# Tuning a minibinder against a bacterial Bro-N domain-containing protein

The target is a bacterial Bro-N domain-containing protein: MDTHLAVFEGKQIRKLMHHGEWWFSVTDICTVLTESPDGGAYWRKLKQRLLEEGSQVVTFCHGLKLEASDGKKYETDCANTEGVFRIIQSIP

The starting minibinder is: DAMKALNDFLEQLVQVLEDELTPEEAQEIIFEIIEIVLKNKDIEKAINEIKDVLKKYNLKDYVKKAYEKETDPEVRAIGEELLKRLQ

Folding the sequences together gives this model.
Amino acid sequence: MDTHLAVFEGKQIRKLMHHGEWWFSVTDICTVLTESPDGGAYWRKLKQRLLEEGSQVVTFCHGLKLEASDGKKYETDCANTEGVFRIIQSIP
Amino acid sequence: DAMKALNDFLEQLVQVLEDELTPEEAQEIIFEIIEIVLKNKDIEKAINEIKDVLKKYNLKDYVKKAYEKETDPEVRAIGEELLKRLQ
Repeated sequence: MDTHLAVFEGKQIRKLMHHGEWWFSVTDICTVLTESPDGGAYWRKLKQRLLEEGSQVVTFCHGLKLEASDGKKYETDCANTEGVFRIIQSIP
Repeated sequence: DAMKALNDFLEQLVQVLEDELTPEEAQEIIFEIIEIVLKNKDIEKAINEIKDVLKKYNLKDYVKKAYEKETDPEVRAIGEELLKRLQ
């Protein structure tokens, strides 16, 4: 299945259909929510804290291959729609 | 916090949509809802944009179902406001 793009305030969120539901790039969501140029770095720190806290949020995340800006596909943490709402609620 | 209550209500609505529609029927709707949630920090603008999506896709009955499942008074108040604007 091909990687698709959503556009939010001039920024892109990658998504794909996987096993009958939409999955969204968590690092792209973090970039949008925090206005950080490095949503991947933000996500890595947040994910570690959530895991250390025993949060259920990470259970909604799975590594899926998404196309990056260089046209190559890389394994990227993605969340389904429930996971997206949970991540949004976890960011102050 | 009104924005949190809106996001909680919208999560319930998305669940209802995923339960009752095929992924193909629901995808554009759910995506528009997520975009509004991600972009808006102002509760009045967010509610107004959500209302427009609800009217565009004729979702009043699904909003009623989500409202009926909610127990938190602050979240239910969001559902009531959305239903009022859809009359």

All structures and effects on binding described here come from computation, not experiment.

## The binder's two contact helices

Q: What does E35->D do in the binder's helix 2?

A: Predicted binding is essentially unchanged. E35 grazes the target's V7 and F8, while the shorter aspartate keeps the charge and rests against F8. The starting design remains the parent sequence, the best so far and the base for the next variant.

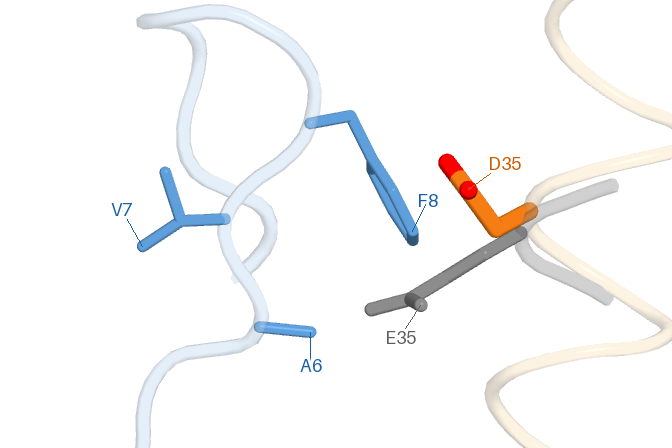
E35->D near the target's A6, V7 and F8, with the old side chain gray, the new one orange and target residues blue. Here and below, any dashes link polar atoms that lie close in one sampled model; the text counts only contacts that most of the models share.

Q: How does D8->Q + L10->I fare in helix 1?

A: It underperforms in silico and is dropped. In the parent sequence, D8 hydrogen-bonds to the target's Q89 and L10 lies against its F85. The model cannot place the variant reliably, so there are no new contacts to explain the loss.

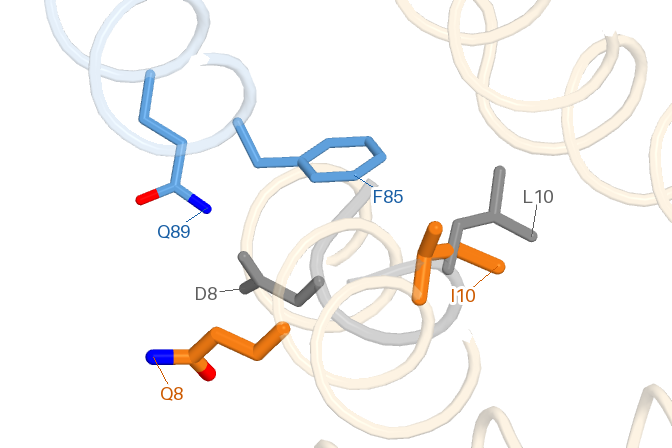
D8->Q + L10->I with the target's F85 and Q89.

Q: What about P23->Q in helix 2?

A: The model sees little difference, and proline stays. P23 rests on the target's M17, whereas glutamine only brushes M17, G20 and E21. The binder's I34 also picks up the target's V84, with no net benefit.

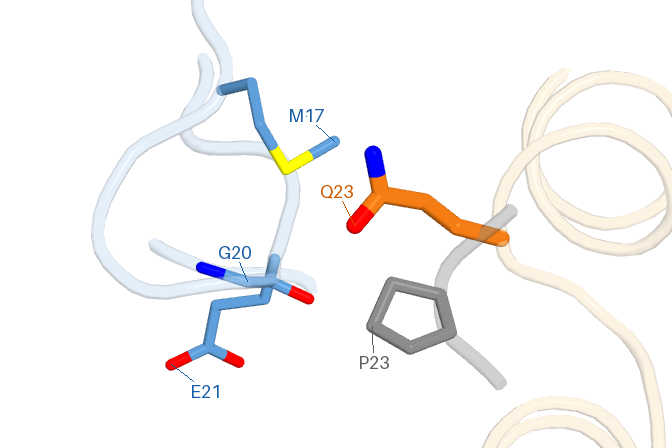
P23->Q beside the target's M17, G20 and E21.

Q: Does I30->V matter, further along helix 2?

A: Predicted binding holds steady, so the parent sequence stands. Both side chains make only glancing contact with the target's T81, which probably leaves little to lose by trimming a carbon.

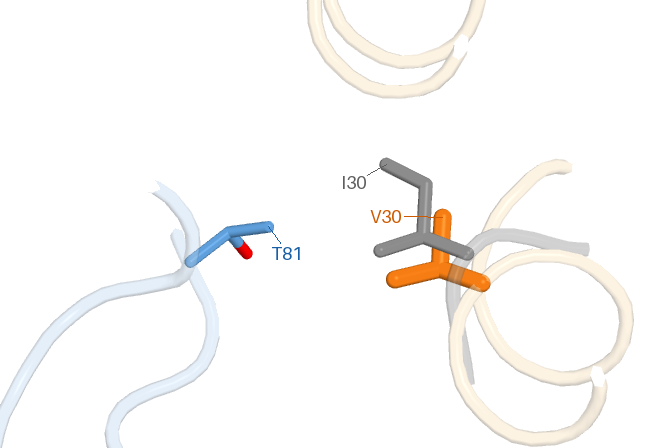
I30->V next to the target's T81.

## Around the target's F85

Q: What comes of N7->L + Q15->K in helix 1?

A: This variant is more likely to bind, by the model, and becomes the parent sequence. N7 only skims the target's F85, I88 and Q89, but leucine settles against all three, a natural match for a largely nonpolar patch. The binder's K15 just reaches the target's E82, where Q15 had no lasting contact. In helix 2, I34 gains the target's V84 and V37 loosens from F85. Leucine looks the likelier contributor, though it is not tested alone.

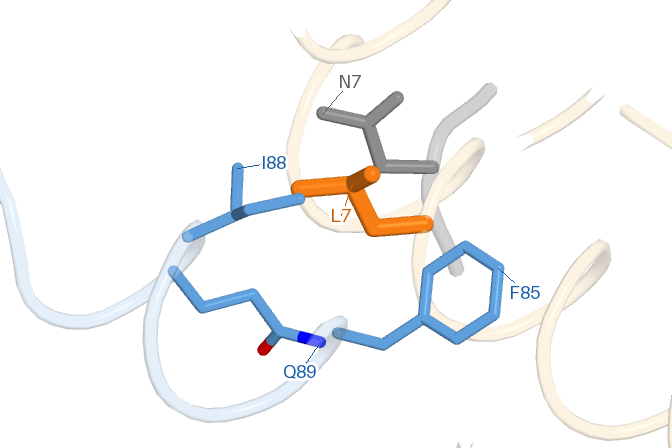
N7->L with the target's F85, I88 and Q89.

Q: And D8->S + Q27->M + V37->L, across both helices?

A: The combination is expected to hurt and is set aside. Serine loses the hydrogen bond from D8 to the target's Q89. Methionine spreads over the target's K15, W22 and F24 but gives up Q27's hydrogen bond to W22, while L37 presses on F85. The binder's E18 also loses its bond to the target's T81. Added packing, and a new bond from the binder's K41 to the target's P92 backbone, apparently fail to compensate.

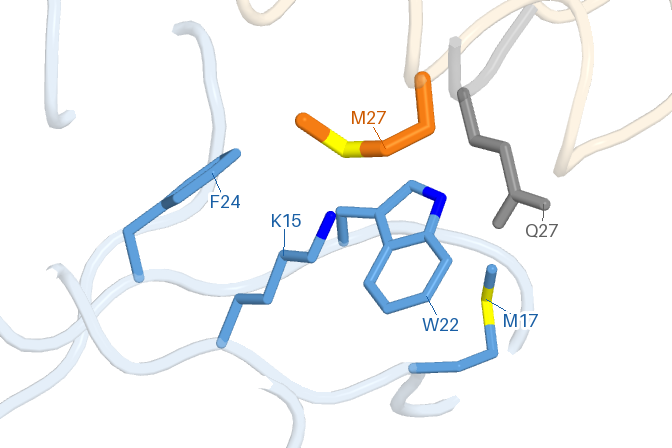
Q27->M among the target's K15, M17, W22 and F24.

Q: How does the binder take L10->F + I33->N?

A: Predicted binding is sharply reduced, and both are discarded. L10 and I33 reach the target's F85 from different helices, and the variant has no trustworthy modelled position. A bulkier ring may crowd this junction, or a polar amide may be ill suited to it.

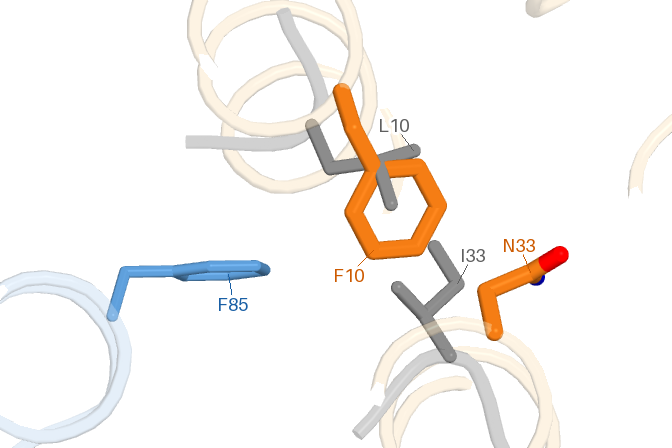
L10->F + I33->N around the target's F85.

Q: What follows from K4->R in helix 1 + I34->P in helix 2?

A: The model finds this variant far less likely to bind, so it goes no further. K4 had brushed the target's Q89, and I34 had sat against its F24 and V84. No reliable complex emerges. Proline is the natural suspect, since it lacks the backbone NH needed in the middle of a helix.

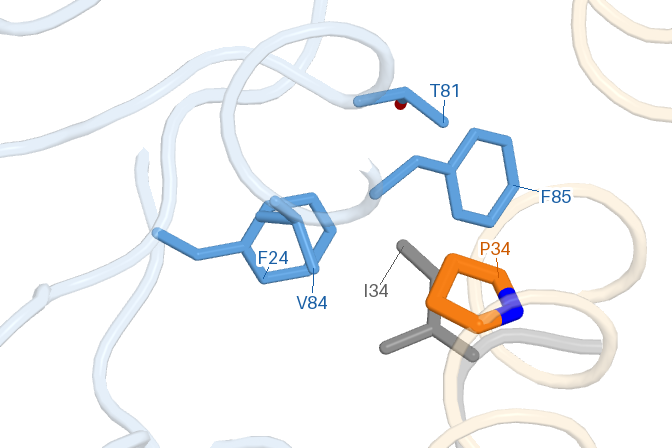
I34->P with the target's F24, T81, V84 and F85.

## The target's strands and charged residues

Q: Where does E18->L in helix 1 + F31->Y in helix 2 lead?

A: It underperforms the parent sequence in silico and is not kept. Leucine takes a negative charge away from the target's E21, but also forfeits the hydrogen bond to T81 and finds no steady partner. Tyrosine keeps F31's contacts with the target's A6 and F24 while losing its K15. Either substitution could be responsible.

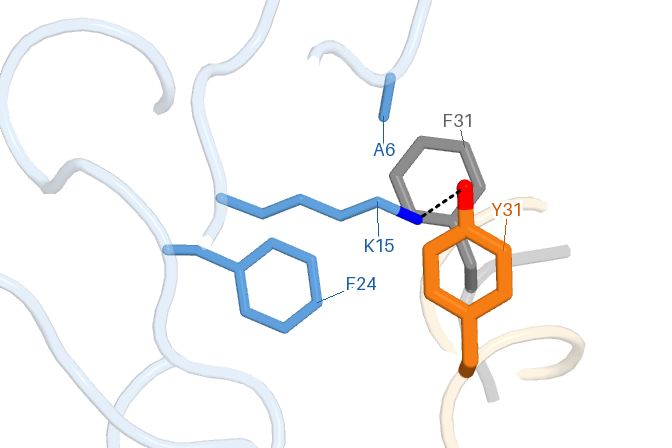
F31->Y by the target's A6, K15 and F24.

Q: What is the effect of E11->L + K15->N in helix 1?

A: Predicted binding is about the same, and neither is adopted. E11 forms a salt bridge with the target's R86 but sits near the like-charged E82. Leucine sheds both charge interactions and still lies against E82 and F85, while the binder's D8 takes up a salt bridge with R86. These shifts may cancel out. N15 loses the lysine's faint touch on E82.

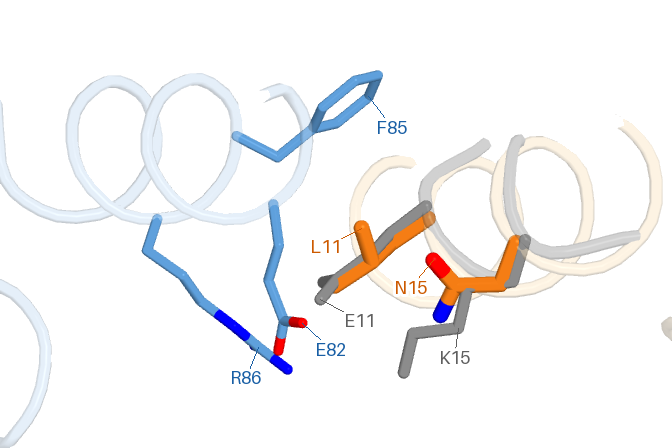
E11->L + K15->N with the target's E82, F85 and R86.

Q: How about L7->K + E11->K, a turn apart in helix 1?

A: Predicted binding is reduced, and the parent sequence stays. K7 still reaches the target's I88 and Q89 but lacks leucine's contact with F85. K11 touches F85, yet replaces the salt bridge to the target's R86 with a like-charge encounter. Lost packing and repulsion are both plausible costs.

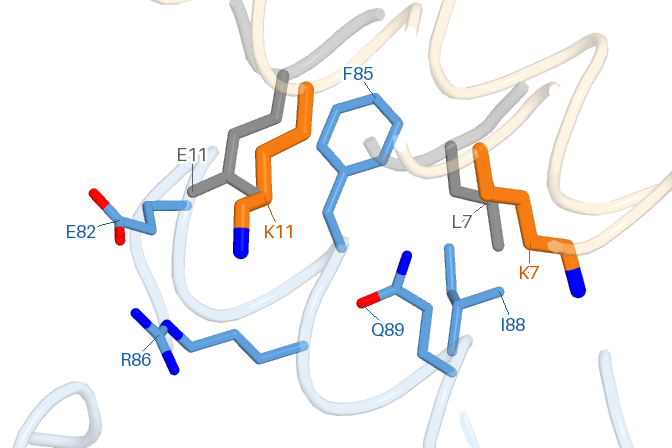
L7->K + E11->K facing the target's E82, F85, R86, I88 and Q89.

Q: What happens with L7->K + D8->L?

A: This pair is expected to hurt badly and is rejected. It removes the leucine covering the target's F85, I88 and Q89, along with the aspartate bonded to Q89. The model gives no dependable placement, so the blame cannot be divided.

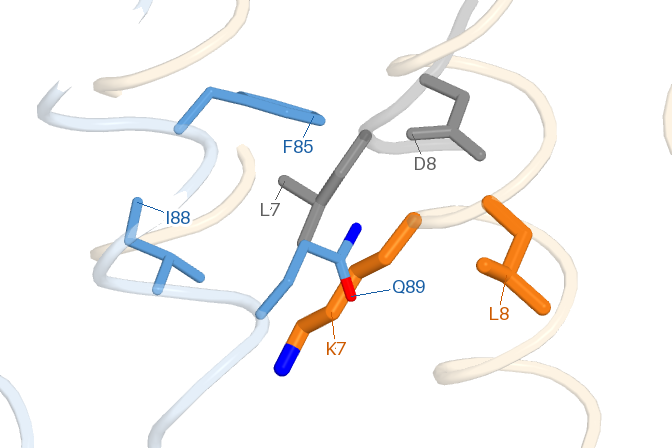
L7->K + D8->L with the target's F85, I88 and Q89.

## Near the target's T81 and F24

Q: How does L10->Q + I30->E compare with the parent sequence?

A: It is less likely to bind, by the model, and is left behind. Q10 still lies on the target's F85, though an amide is a poorer partner for that ring than leucine. E30 moves in on the target's T81 and hydrogen-bonds to it, but the binder's E18 loses its own bond there and E11 slips off F85. The new bond may merely replace an old one while making the interface more polar.

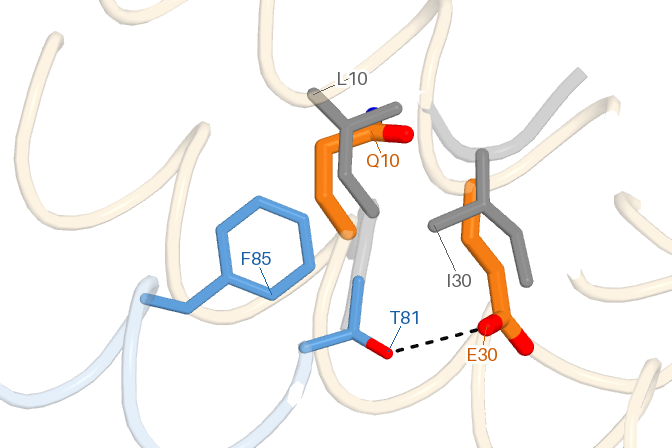
L10->Q + I30->E beside the target's T81 and F85.

Q: What does D8->N + I30->M + I34->V bring?

A: The trio outperforms in silico and is carried forward as the parent sequence. N8 keeps the hydrogen bond to the target's Q89 without a charge. The longer, flexible M30 makes firm contact with the target's T81, and the smaller V34 keeps F24 while exchanging V84 for T81. Elsewhere in the binder, Q27 bonds to the target's W22 backbone and V37 returns to F85, although E18 loses its T81 bond and E11 leaves F85. A better nonpolar fit around T81 is plausible, but no substitution can be credited alone.

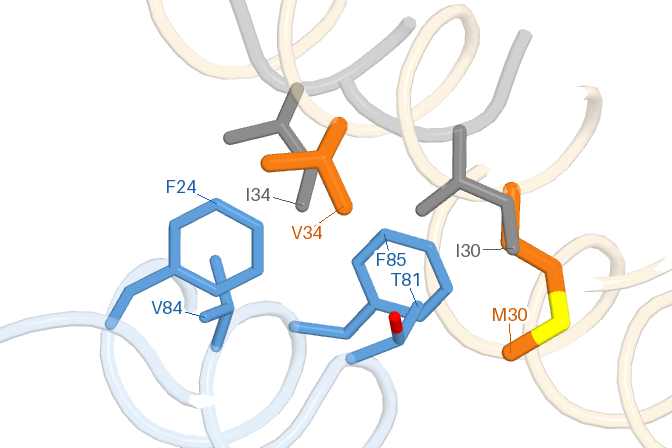
I30->M + I34->V with the target's F24, T81, V84 and F85.

Q: What if the binder carries V14->A + M30->W?

A: Predicted binding falls steeply, so V14 and M30 remain. They had rested on the target's F85 and T81, respectively, and the variant cannot be positioned with confidence. Alanine may leave a gap, or the rigid tryptophan may not fit where methionine does.

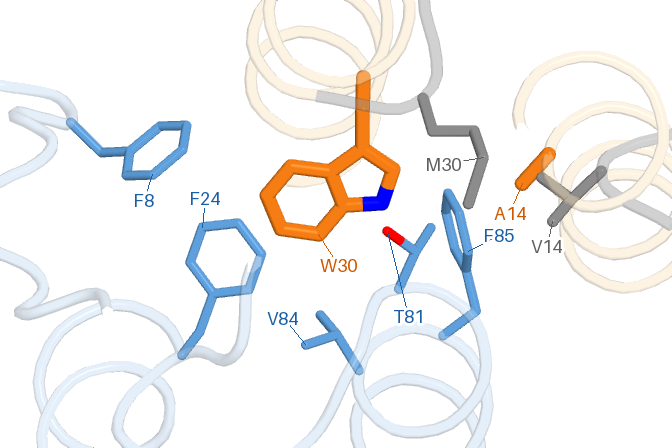
V14->A + M30->W near the target's F8, F24, T81, V84 and F85.

Q: And Q27->L + F31->W + K41->I, along helix 2 and the following loop?

A: The variant underperforms by a wide margin in silico and is abandoned. L27 lies on the target's K15, W22 and F24 but cannot make glutamine's bond to the W22 backbone. W31 keeps the target's A6 and F24 and trades K15 for I13, while I41 loses a faint contact with L33. The whole binder shifts, pulling its I33 off the target's F85 and its V34 off T81. Despite some new contacts, the extra bulk may be forcing a poorer fit.

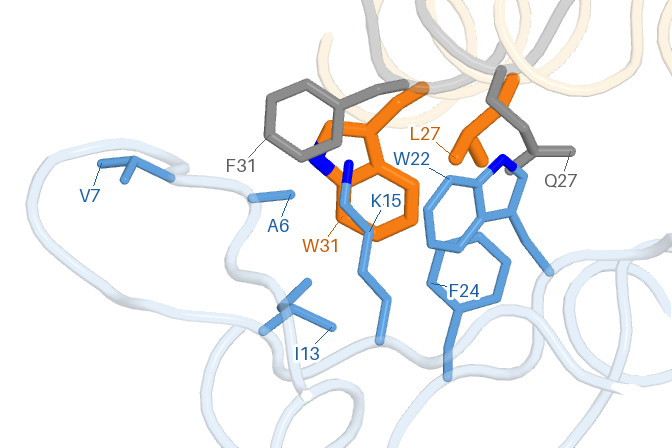
Q27->L + F31->W, with the old binder overlaid on the new pose, by the target's A6, V7, I13, K15, W22 and F24.

## The rim and the middle of the site

Q: What does N8->M + K15->Q + K41->R change?

A: Predicted binding hardly moves, and the parent sequence is retained. M8 gives up the hydrogen bond to the target's Q89, suggesting that this bond is dispensable here. Q15 grazes the target's E82, and R41 skims its L33, I91 and P92. The binder's E11 shifts its packing from E82 to F85.

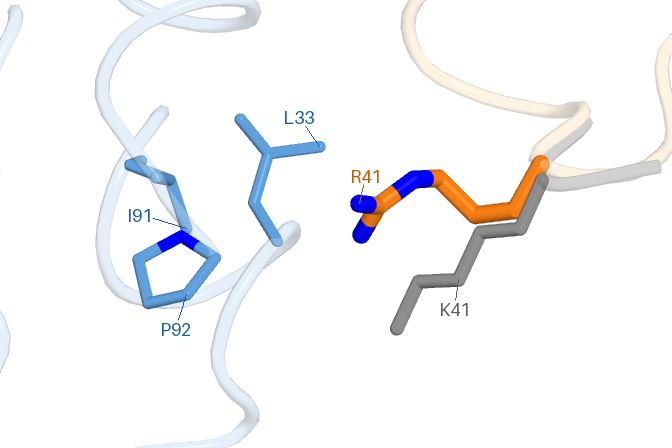
K41->R near the target's L33, I91 and P92.

Q: What does P23->N do in helix 2?

A: It is expected to help and joins the parent sequence. Proline by now has no stable contact with the target, whereas asparagine hydrogen-bonds to the backbone of the target's G20. This substitution is made alone, so the gain belongs to it, probably through that bond. The longer glutamine, tried in an earlier parent sequence, formed no such bond.

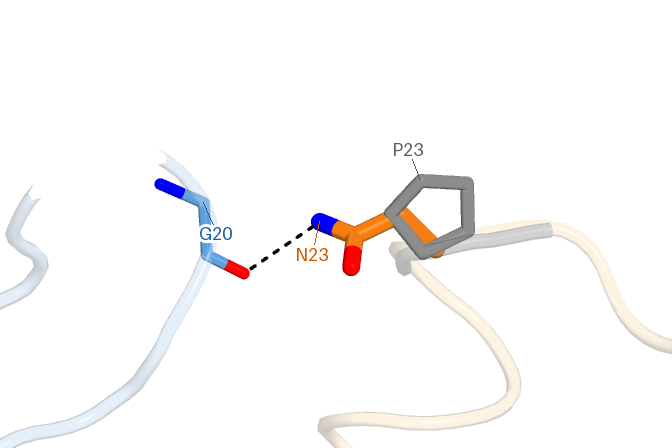
P23->N beside the target's G20.

Q: How does E11->I in helix 1 + F31->A in helix 2 turn out?

A: Predicted binding is improved, and both are kept. Isoleucine gives up the salt bridge to the target's R86, but escapes the repulsion from E82 and nestles against E82, F85 and R86. Alanine releases the target's A6, K15 and F24 and touches W22 instead.

The neighbors adjust too. The binder's K4 gains a backbone hydrogen bond to the target's Q89, and its V34 meets F85 as V14 and I33 leave that ring. The binder's V37 loses the target's I88, and its K15 comes near the like-charged R86. Less bulk at position 31 may let the helices seat better, but the two substitutions are not separated.

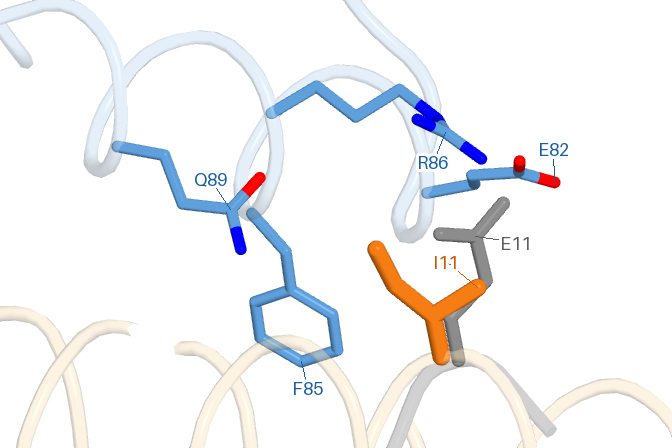
E11->I with the target's E82, F85, R86 and Q89.

## What the target wants from a binder

The best design overall carries N7->L + D8->N + E11->I + Q15->K + P23->N + I30->M + F31->A + I34->V. It has a confidently modelled interface and is far more likely to bind than the starting design, by the model.

Its sequence is: DAMKALLNFLIQLVKVLEDELTNEEAQEIMAEIVEIVLKNKDIEKAINEIKDVLKKYNLKDYVKKAYEKETDPEVRAIGEELLKRLQ

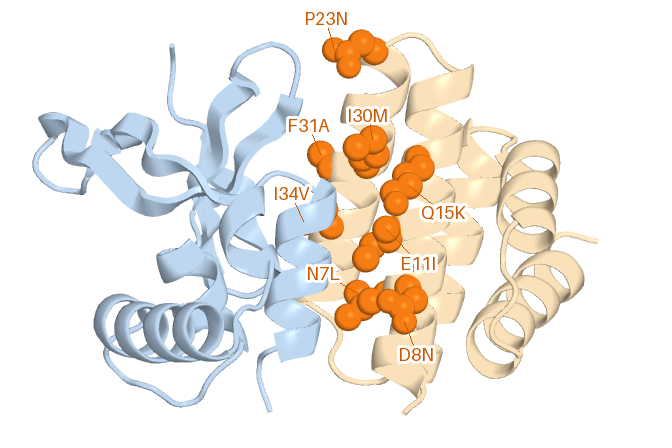
The final complex, with the target pale blue, the binder pale orange and side chains that differ from the start as orange spheres.

The predictions favor aliphatic side chains around the target's F85, supplied by the binder's L7, L10, I11, V34 and V37. The binder's M30 extends this surface to the target's T81, and its L38 covers the target's I13, I29, L33 and I88. At binder position 31, the favored design has a small alanine, leaving neighboring E35 in a salt bridge with the target's K15.

At the rim, the predictions favor amides that can reach the target's backbone, with the binder's N23 bonding to G20 and its Q27 to W22. The binder's N8 bonds to the target's Q89, though that position looks more forgiving, as does position 15.

The predictions disfavor binder variants with lysine at 7 or 11, a replacement for L10, a nonpolar residue at 27, glutamate or tryptophan at 30, a larger ring at 31, or proline at 34. Each of these comes with other substitutions, so they are warnings about combinations more than verdicts on single residues.